The target is the [ribosomal protein bS18]-alanine N-acetyltransferase of Marivita.

Its sequence is: MTPDKMAALMDRAYVEMRPWSAKDIADTLTARHCQALCHAHGFLIVQMVAGEGEILALATDPDAQRQGVASSLVSELIRIATGHNVSRLLLEVASQNQPARAFYASKGFAQVGLRRGYYTLRDGTKDDAVLLSLAIAQGQGGPAPVSQGSDTKSG

The starting design is an 86-residue minibinder: GPLEFHVDYSRVKSPEQYARLRELIRRVLRAVRRDDPEAVVAAFRKLKRFAKANGIKFSIDTDGLPILMRRLLDRLHMLDPDYQED

A model of the two together, with the target as the first chain:
Amino acid sequence: MTPDKMAALMDRAYVEMRPWSAKDIADTLTARHCQALCHAHGFLIVQMVAGEGEILALATDPDAQRQGVASSLVSELIRIATGHNVSRLLLEVASQNQPARAFYASKGFAQVGLRRGYYTLRDGTKDDAVLLSLAIAQGQGGPAPVSQGSDTKSG
Amino acid sequence: GPLEFHVDYSRVKSPEQYARLRELIRRVLRAVRRDDPEAVVAAFRKLKRFAKANGIKFSIDTDGLPILMRRLLDRLHMLDPDYQED
Repeated sequence: MTPDKMAALMDRAYVEMRPWSAKDIADTLTARHCQALCHAHGFLIVQMVAGEGEILALATDPDAQRQGVASSLVSELIRIATGHNVSRLLLEVASQNQPARAFYASKGFAQVGLRRGYYTLRDGTKDDAVLLSLAIAQGQGGPAPVSQGSDTKSG
Repeated sequence: GPLEFHVDYSRVKSPEQYARLRELIRRVLRAVRRDDPEAVVAAFRKLKRFAKANGIKFSIDTDGLPILMRRLLDRLHMLDPDYQED
């Protein structure tokens, strides 16, 4: 998925928050410690620093809702984080973004911080940033070596 | 510069606290100038621990920084520096 496609997807998926420009996405993905996880109908950008991973963006196609795209991306991130000795995942979300908060709560994320008045929304009002965290326990299910077909088809 | 600290100096109770606070801030600024995220985490956690232990409040202005450093510092400012992994 290209930065242009990611920006377009964010613009469709983000109702209240400003989407990233394609340039900001491209610049982010060239940065050390950053990577994207891509699905046909969504993507996730993560920064891994000092044993912690921060989800910088997660966007899914609104027309593909309830297909488990976001869950699949988060599950793949957990496998990668385990391989990088990452002990927890973090993200921030606007306090009023109840759908995102409900999704992350369903994945076991819990609130660990709050920054009052951090966001200026599209309508000019302020909202708080809620910092959410998920602990990554070693040996938690599913990080078995994965036989992915795409990288092993040389012969 | 591109990272600014705003300290409530009414909570700084001694010249020793002031000097230590200034040194901890300088270490963060140095790590940011070097674009060294690992050093930023280490330096900022030490500053937060000192501030928490001494009841010193501060805020940061990260608007002049590249987006990744801004996200990192804003996250570090929100977190309890003594947070323990599960």

The site lies mostly on the target's strands, where acidic E52 and E54, nonpolar V49, L56, L90 and L131, basic R88 and R115, and aromatic Y118 offer a mixed surface. A helix and nearby loops complete it. The binder presents its second and third helices and the loop that follows.

All structures and binding changes here are computed predictions, not laboratory measurements. Each step makes one substitution in the incumbent, the best design so far.

The first step is R71A, in the binder's third helix, which per the model probably lowers affinity sharply. The arginine forms a salt bridge with target E54 and lies against target L56. Alanine offers neither the charge nor the reach, a likely reason the variant cannot be placed reliably.

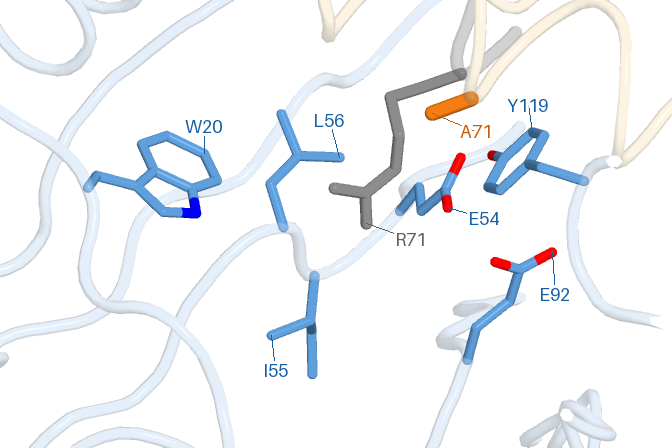
R71A near target E54 and L56, with the old side chain gray, the new one orange and target residues blue. Each close-up shows one of several predicted models, with close polar atoms joined by dashes; the text follows the consensus of the predictions, so the two can differ.

As far as predicted binding goes, R75N, one turn along, is detrimental. The arginine pairs with both E52 and E54 of the target. Asparagine keeps contact with target L90 and hydrogen-bonds to E54 and R115, but these neutral links seem a poor exchange for salt bridges. Binder E38 and D74 also lose hydrogen bonds to the target.

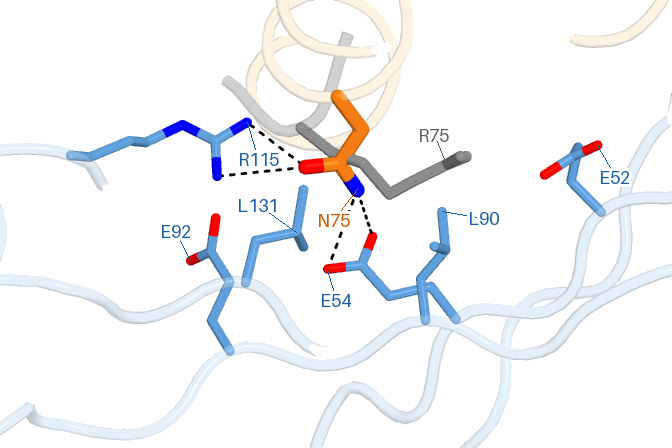
R75N with target E52, E54, L90 and R115.

R75P is predicted to weaken binding. No dependable pose emerges, but proline cannot pair with the target's glutamates, and it may also distort the helix.

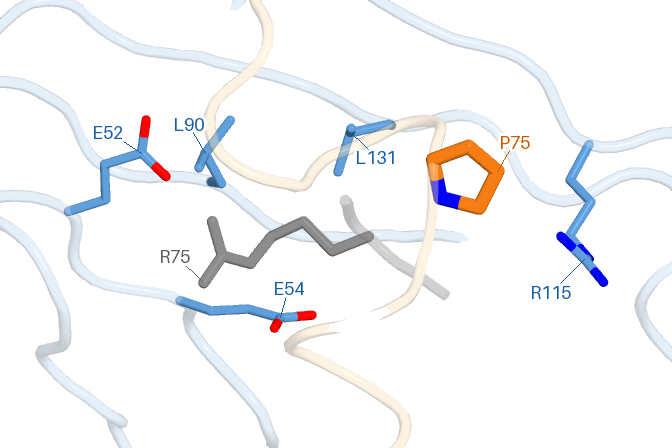
R75P laid onto the earlier pose, beside target E52 and E54.

The R75K variant should bind much less tightly than the incumbent, and its placement is uncertain. Lysine retains the positive charge, so charge alone appears insufficient. Arginine's broad guanidinium group may be what allows one residue to engage target E52 and E54 together.

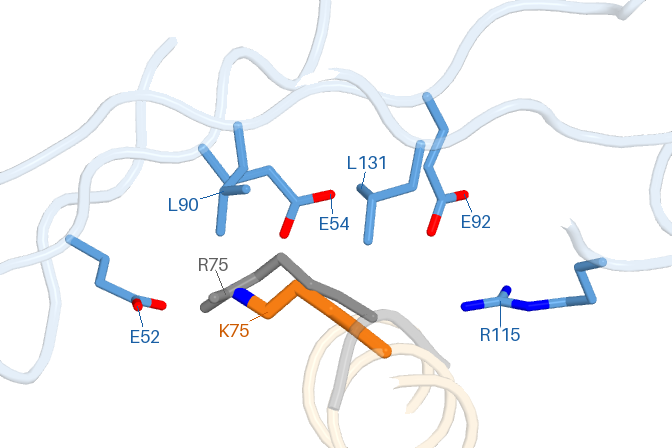
R75K with target E52, E54 and L90.

For R71Q, computed affinity is far lower than the incumbent's, with no trustworthy pose. Glutamine is polar and fairly long, yet, like alanine, it cannot reproduce the salt bridge to target E54. The position seems to need arginine's charge, its reach, or both.

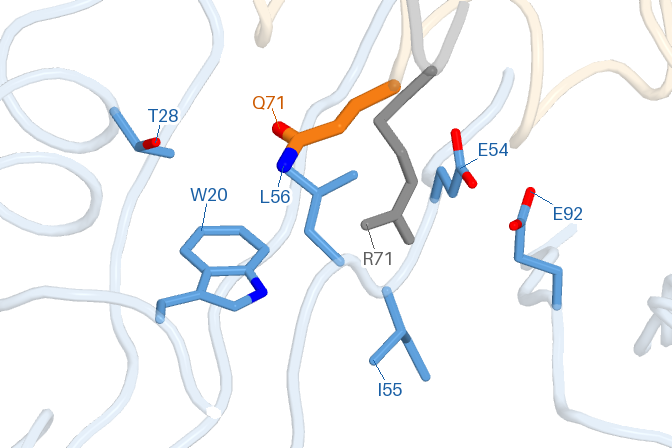
R71Q laid onto the earlier pose, near target E54 and L56.

P37I, in the second helix, underperforms the incumbent in modelled binding. The proline rests against target H33 and V49. Isoleucine's branching close to the backbone may fit poorly there, although the complex is too uncertain to confirm this.

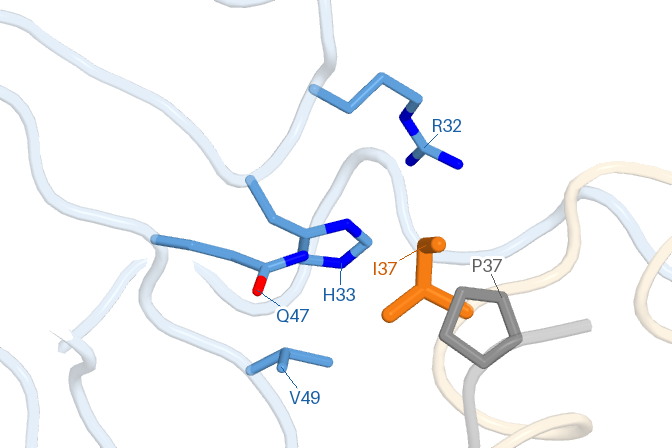
P37I beside target H33 and V49.

According to the model, E38G probably lowers affinity. The glutamate lies against target A50 and hydrogen-bonds to its backbone, whereas glycine only grazes target V49. Binder L68 gains contact with target L56, apparently too little to repay the loss.

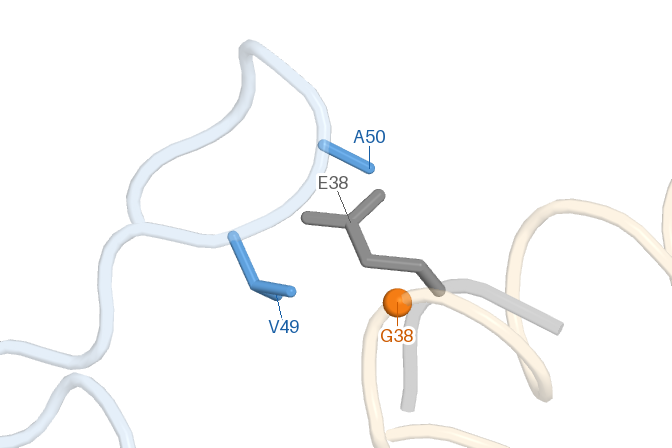
E38G beside target V49 and A50.

Where binding is concerned, D86P is expected to be neutral. Neither residue makes lasting contact with the target from the binder's C-terminus, which fits the indifference. The starting design remains the incumbent.

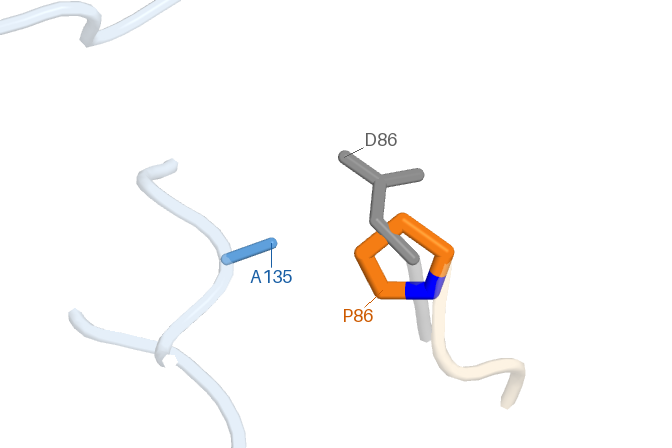
D86P with target A135.

R70L, in the third helix, weakens predicted binding and leaves the pose unresolved. The arginine merely brushes target Y118, so its direct contacts do not explain the result.

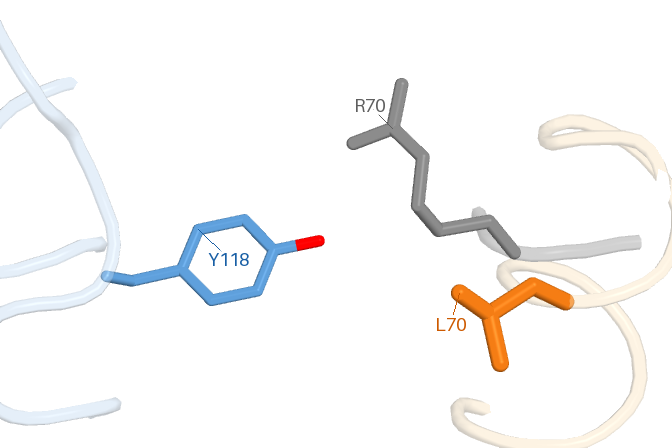
R70L beside target Y118.

The M78P variant should hold the target less tightly than the incumbent does. At the end of the third helix, methionine nestles against target L114, R115 and L131. The variant has no reliable placement, but proline's short ring is unlikely to cover that surface.

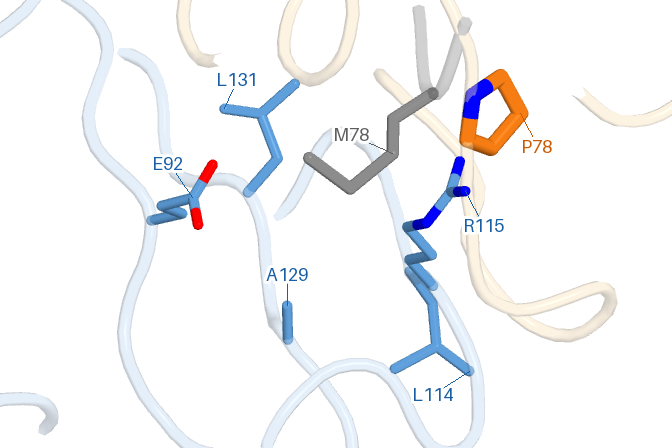
M78P laid onto the earlier pose, near target L114, R115 and L131.

With M78L, modelled affinity falls far below the incumbent's, again without a settled pose. Leucine preserves nonpolar character but is shorter and branched. This suggests that the patch around target L131 selects for shape, favoring methionine's slender, flexible chain.

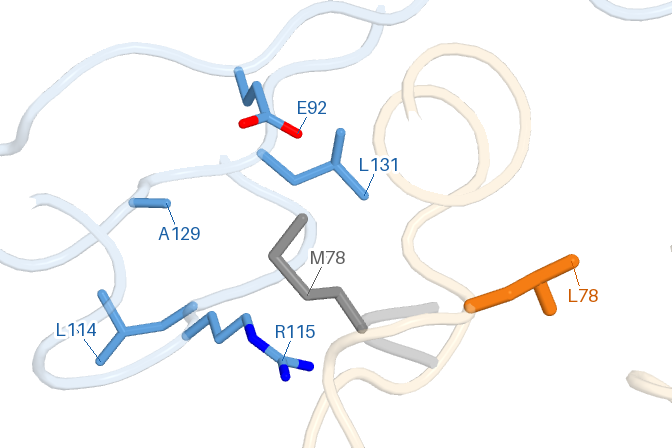
M78L laid onto the earlier pose, near target L114 and L131.

Set against the incumbent, M78R is predicted to underperform. Its contacts cannot be assigned with confidence. Arginine has length and flexibility, but would put a positive charge beside target R115 and the leucines that methionine touches, plausibly a poor match.

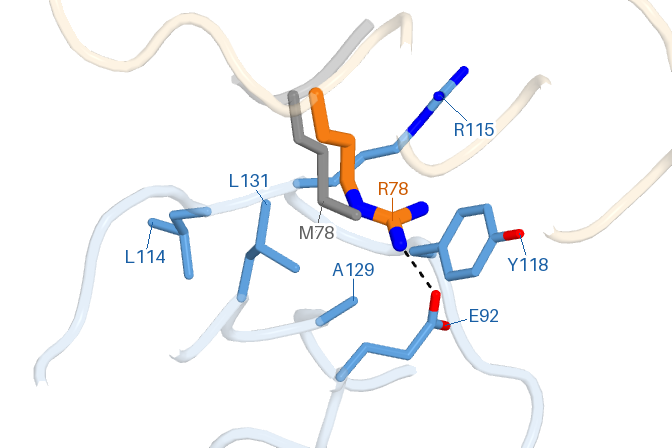
M78R with target L114, R115 and L131.

Per the model, D74N, in the third helix, probably boosts affinity. Like aspartate, asparagine lies against target Y118 and hydrogen-bonds to it, and it adds a hydrogen bond to target R115. Elsewhere, the backbone of binder I60 bonds to R115 too, binder I67 meets target D24, and binder R75 bonds to target Q47. Shedding a negative charge near the site's acidic residues may let the helix settle more closely. D74N is carried forward in a new incumbent.

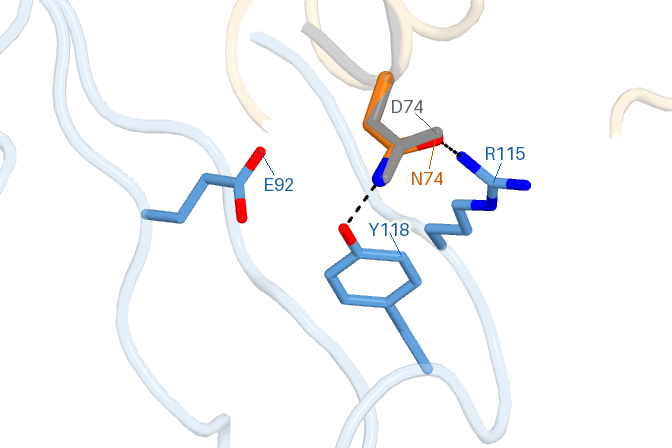
D74N with target E92, R115 and Y118.

For predicted binding, L68P, earlier in the same helix, is strongly beneficial. Leucine touches target T28, C34 and Q47. Proline retains T28 and C34, adds target A31 and L56, and makes a backbone hydrogen bond to Q47. Its compact, rigid ring may permit a closer approach. The gain comes even though binder I60 and N74 lose their hydrogen bonds to target R115, and N74 no longer lies against target Y118. The incumbent now carries D74N and L68P.

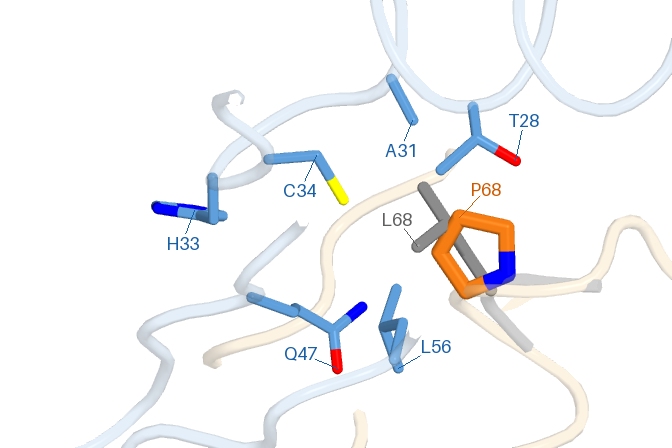
L68P among target T28, A31, C34, Q47 and L56.

H77D has no appreciable effect on computed binding and is not kept. The histidine, in the third helix, has no steady partner on the target. Aspartate forms a salt bridge with target R115, and binder N74 again rests on target Y118. The cost of stripping water from the new ion pair may cancel its attraction.

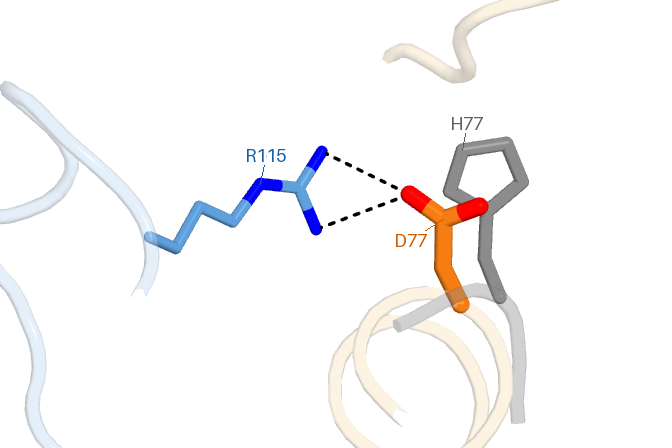
H77D beside target R115.

The L72F variant is expected to bind less tightly than the incumbent. Leucine only skims target Q47, V49 and E54, while phenylalanine presses against V49. Meanwhile binder P37 loses target H33, and binder E38 loses both its contact with V49 and its hydrogen bond to target A50. The larger ring on the third helix seems to crowd the second helix away.

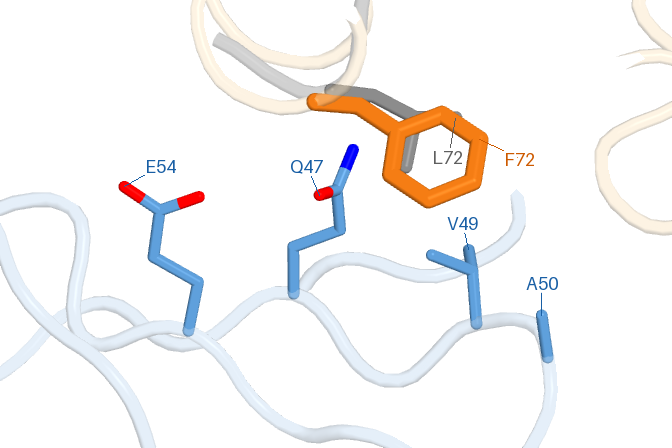
L72F with target Q47, V49, A50 and E54.

For P37L, predicted affinity is similar to the incumbent's. Leucine takes over proline's contacts with target H33 and V49, apparently an even exchange. Binder N74 recovers its hydrogen bond to target R115 without evident benefit, and the proline stays.

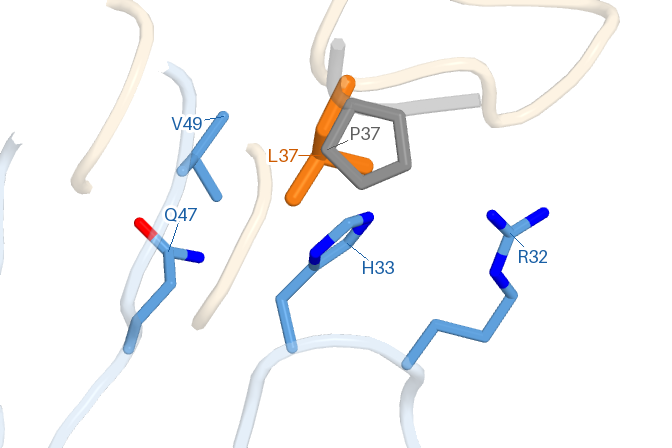
P37L beside target H33 and V49.

P37S roughly matches the incumbent in modelled binding and is not adopted. Serine keeps target V49 but gives up H33, while binder E38 loses V49 and binder N74 settles against target Y118. Contact with H33 thus seems dispensable here. Isoleucine was tried in the starting design, so its poorer result could reflect either its shape or that background.

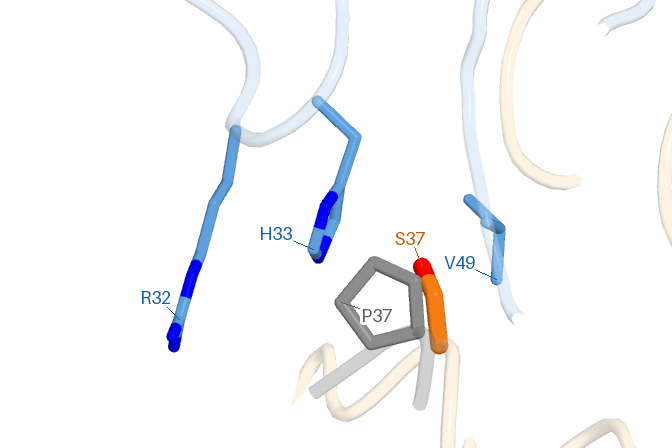
P37S beside target R32, H33 and V49.

The best design overall carries D74N and L68P. It has a confidently modelled interface and is predicted to bind far better than the starting design.

Its sequence is: GPLEFHVDYSRVKSPEQYARLRELIRRVLRAVRRDDPEAVVAAFRKLKRFAKANGIKFSIDTDGLPIPMRRLLNRLHMLDPDYQED

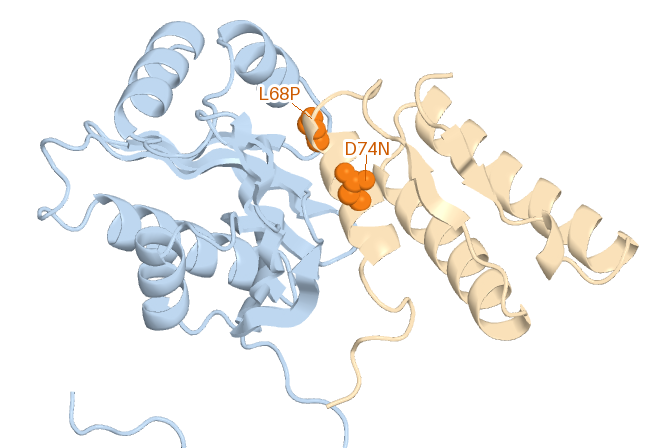
The final complex, with the target pale blue, the binder pale orange and the side chains from L68P and D74N as orange spheres.

The predictions favor a binder whose third helix carries the interface through two arginines and a methionine. R75 bridges target E52 and E54, and even lysine is no substitute. R71 pairs with E54 in the starting design but hydrogen-bonds to the backbone of target L56 in the final one. M78 supplies an unbranched, uncharged chain against target R115 and L131. Around these, the model prefers proline to leucine at binder position 68, facing target T28 and C34, and neutral asparagine to aspartate at 74, where the final side chain rests against target R115.

On the second helix, the predictions favor keeping E38 against the backbone of target A50, while position 37 accepts proline, leucine or serine in the final background. They disfavor isoleucine at 37, leucine at 70 and proline at 75 or 78, all tried in the starting design, as well as aromatic bulk at 72. Seemingly conservative exchanges at the main contacts call for particular caution, since R75K and M78L bring some of the largest predicted losses.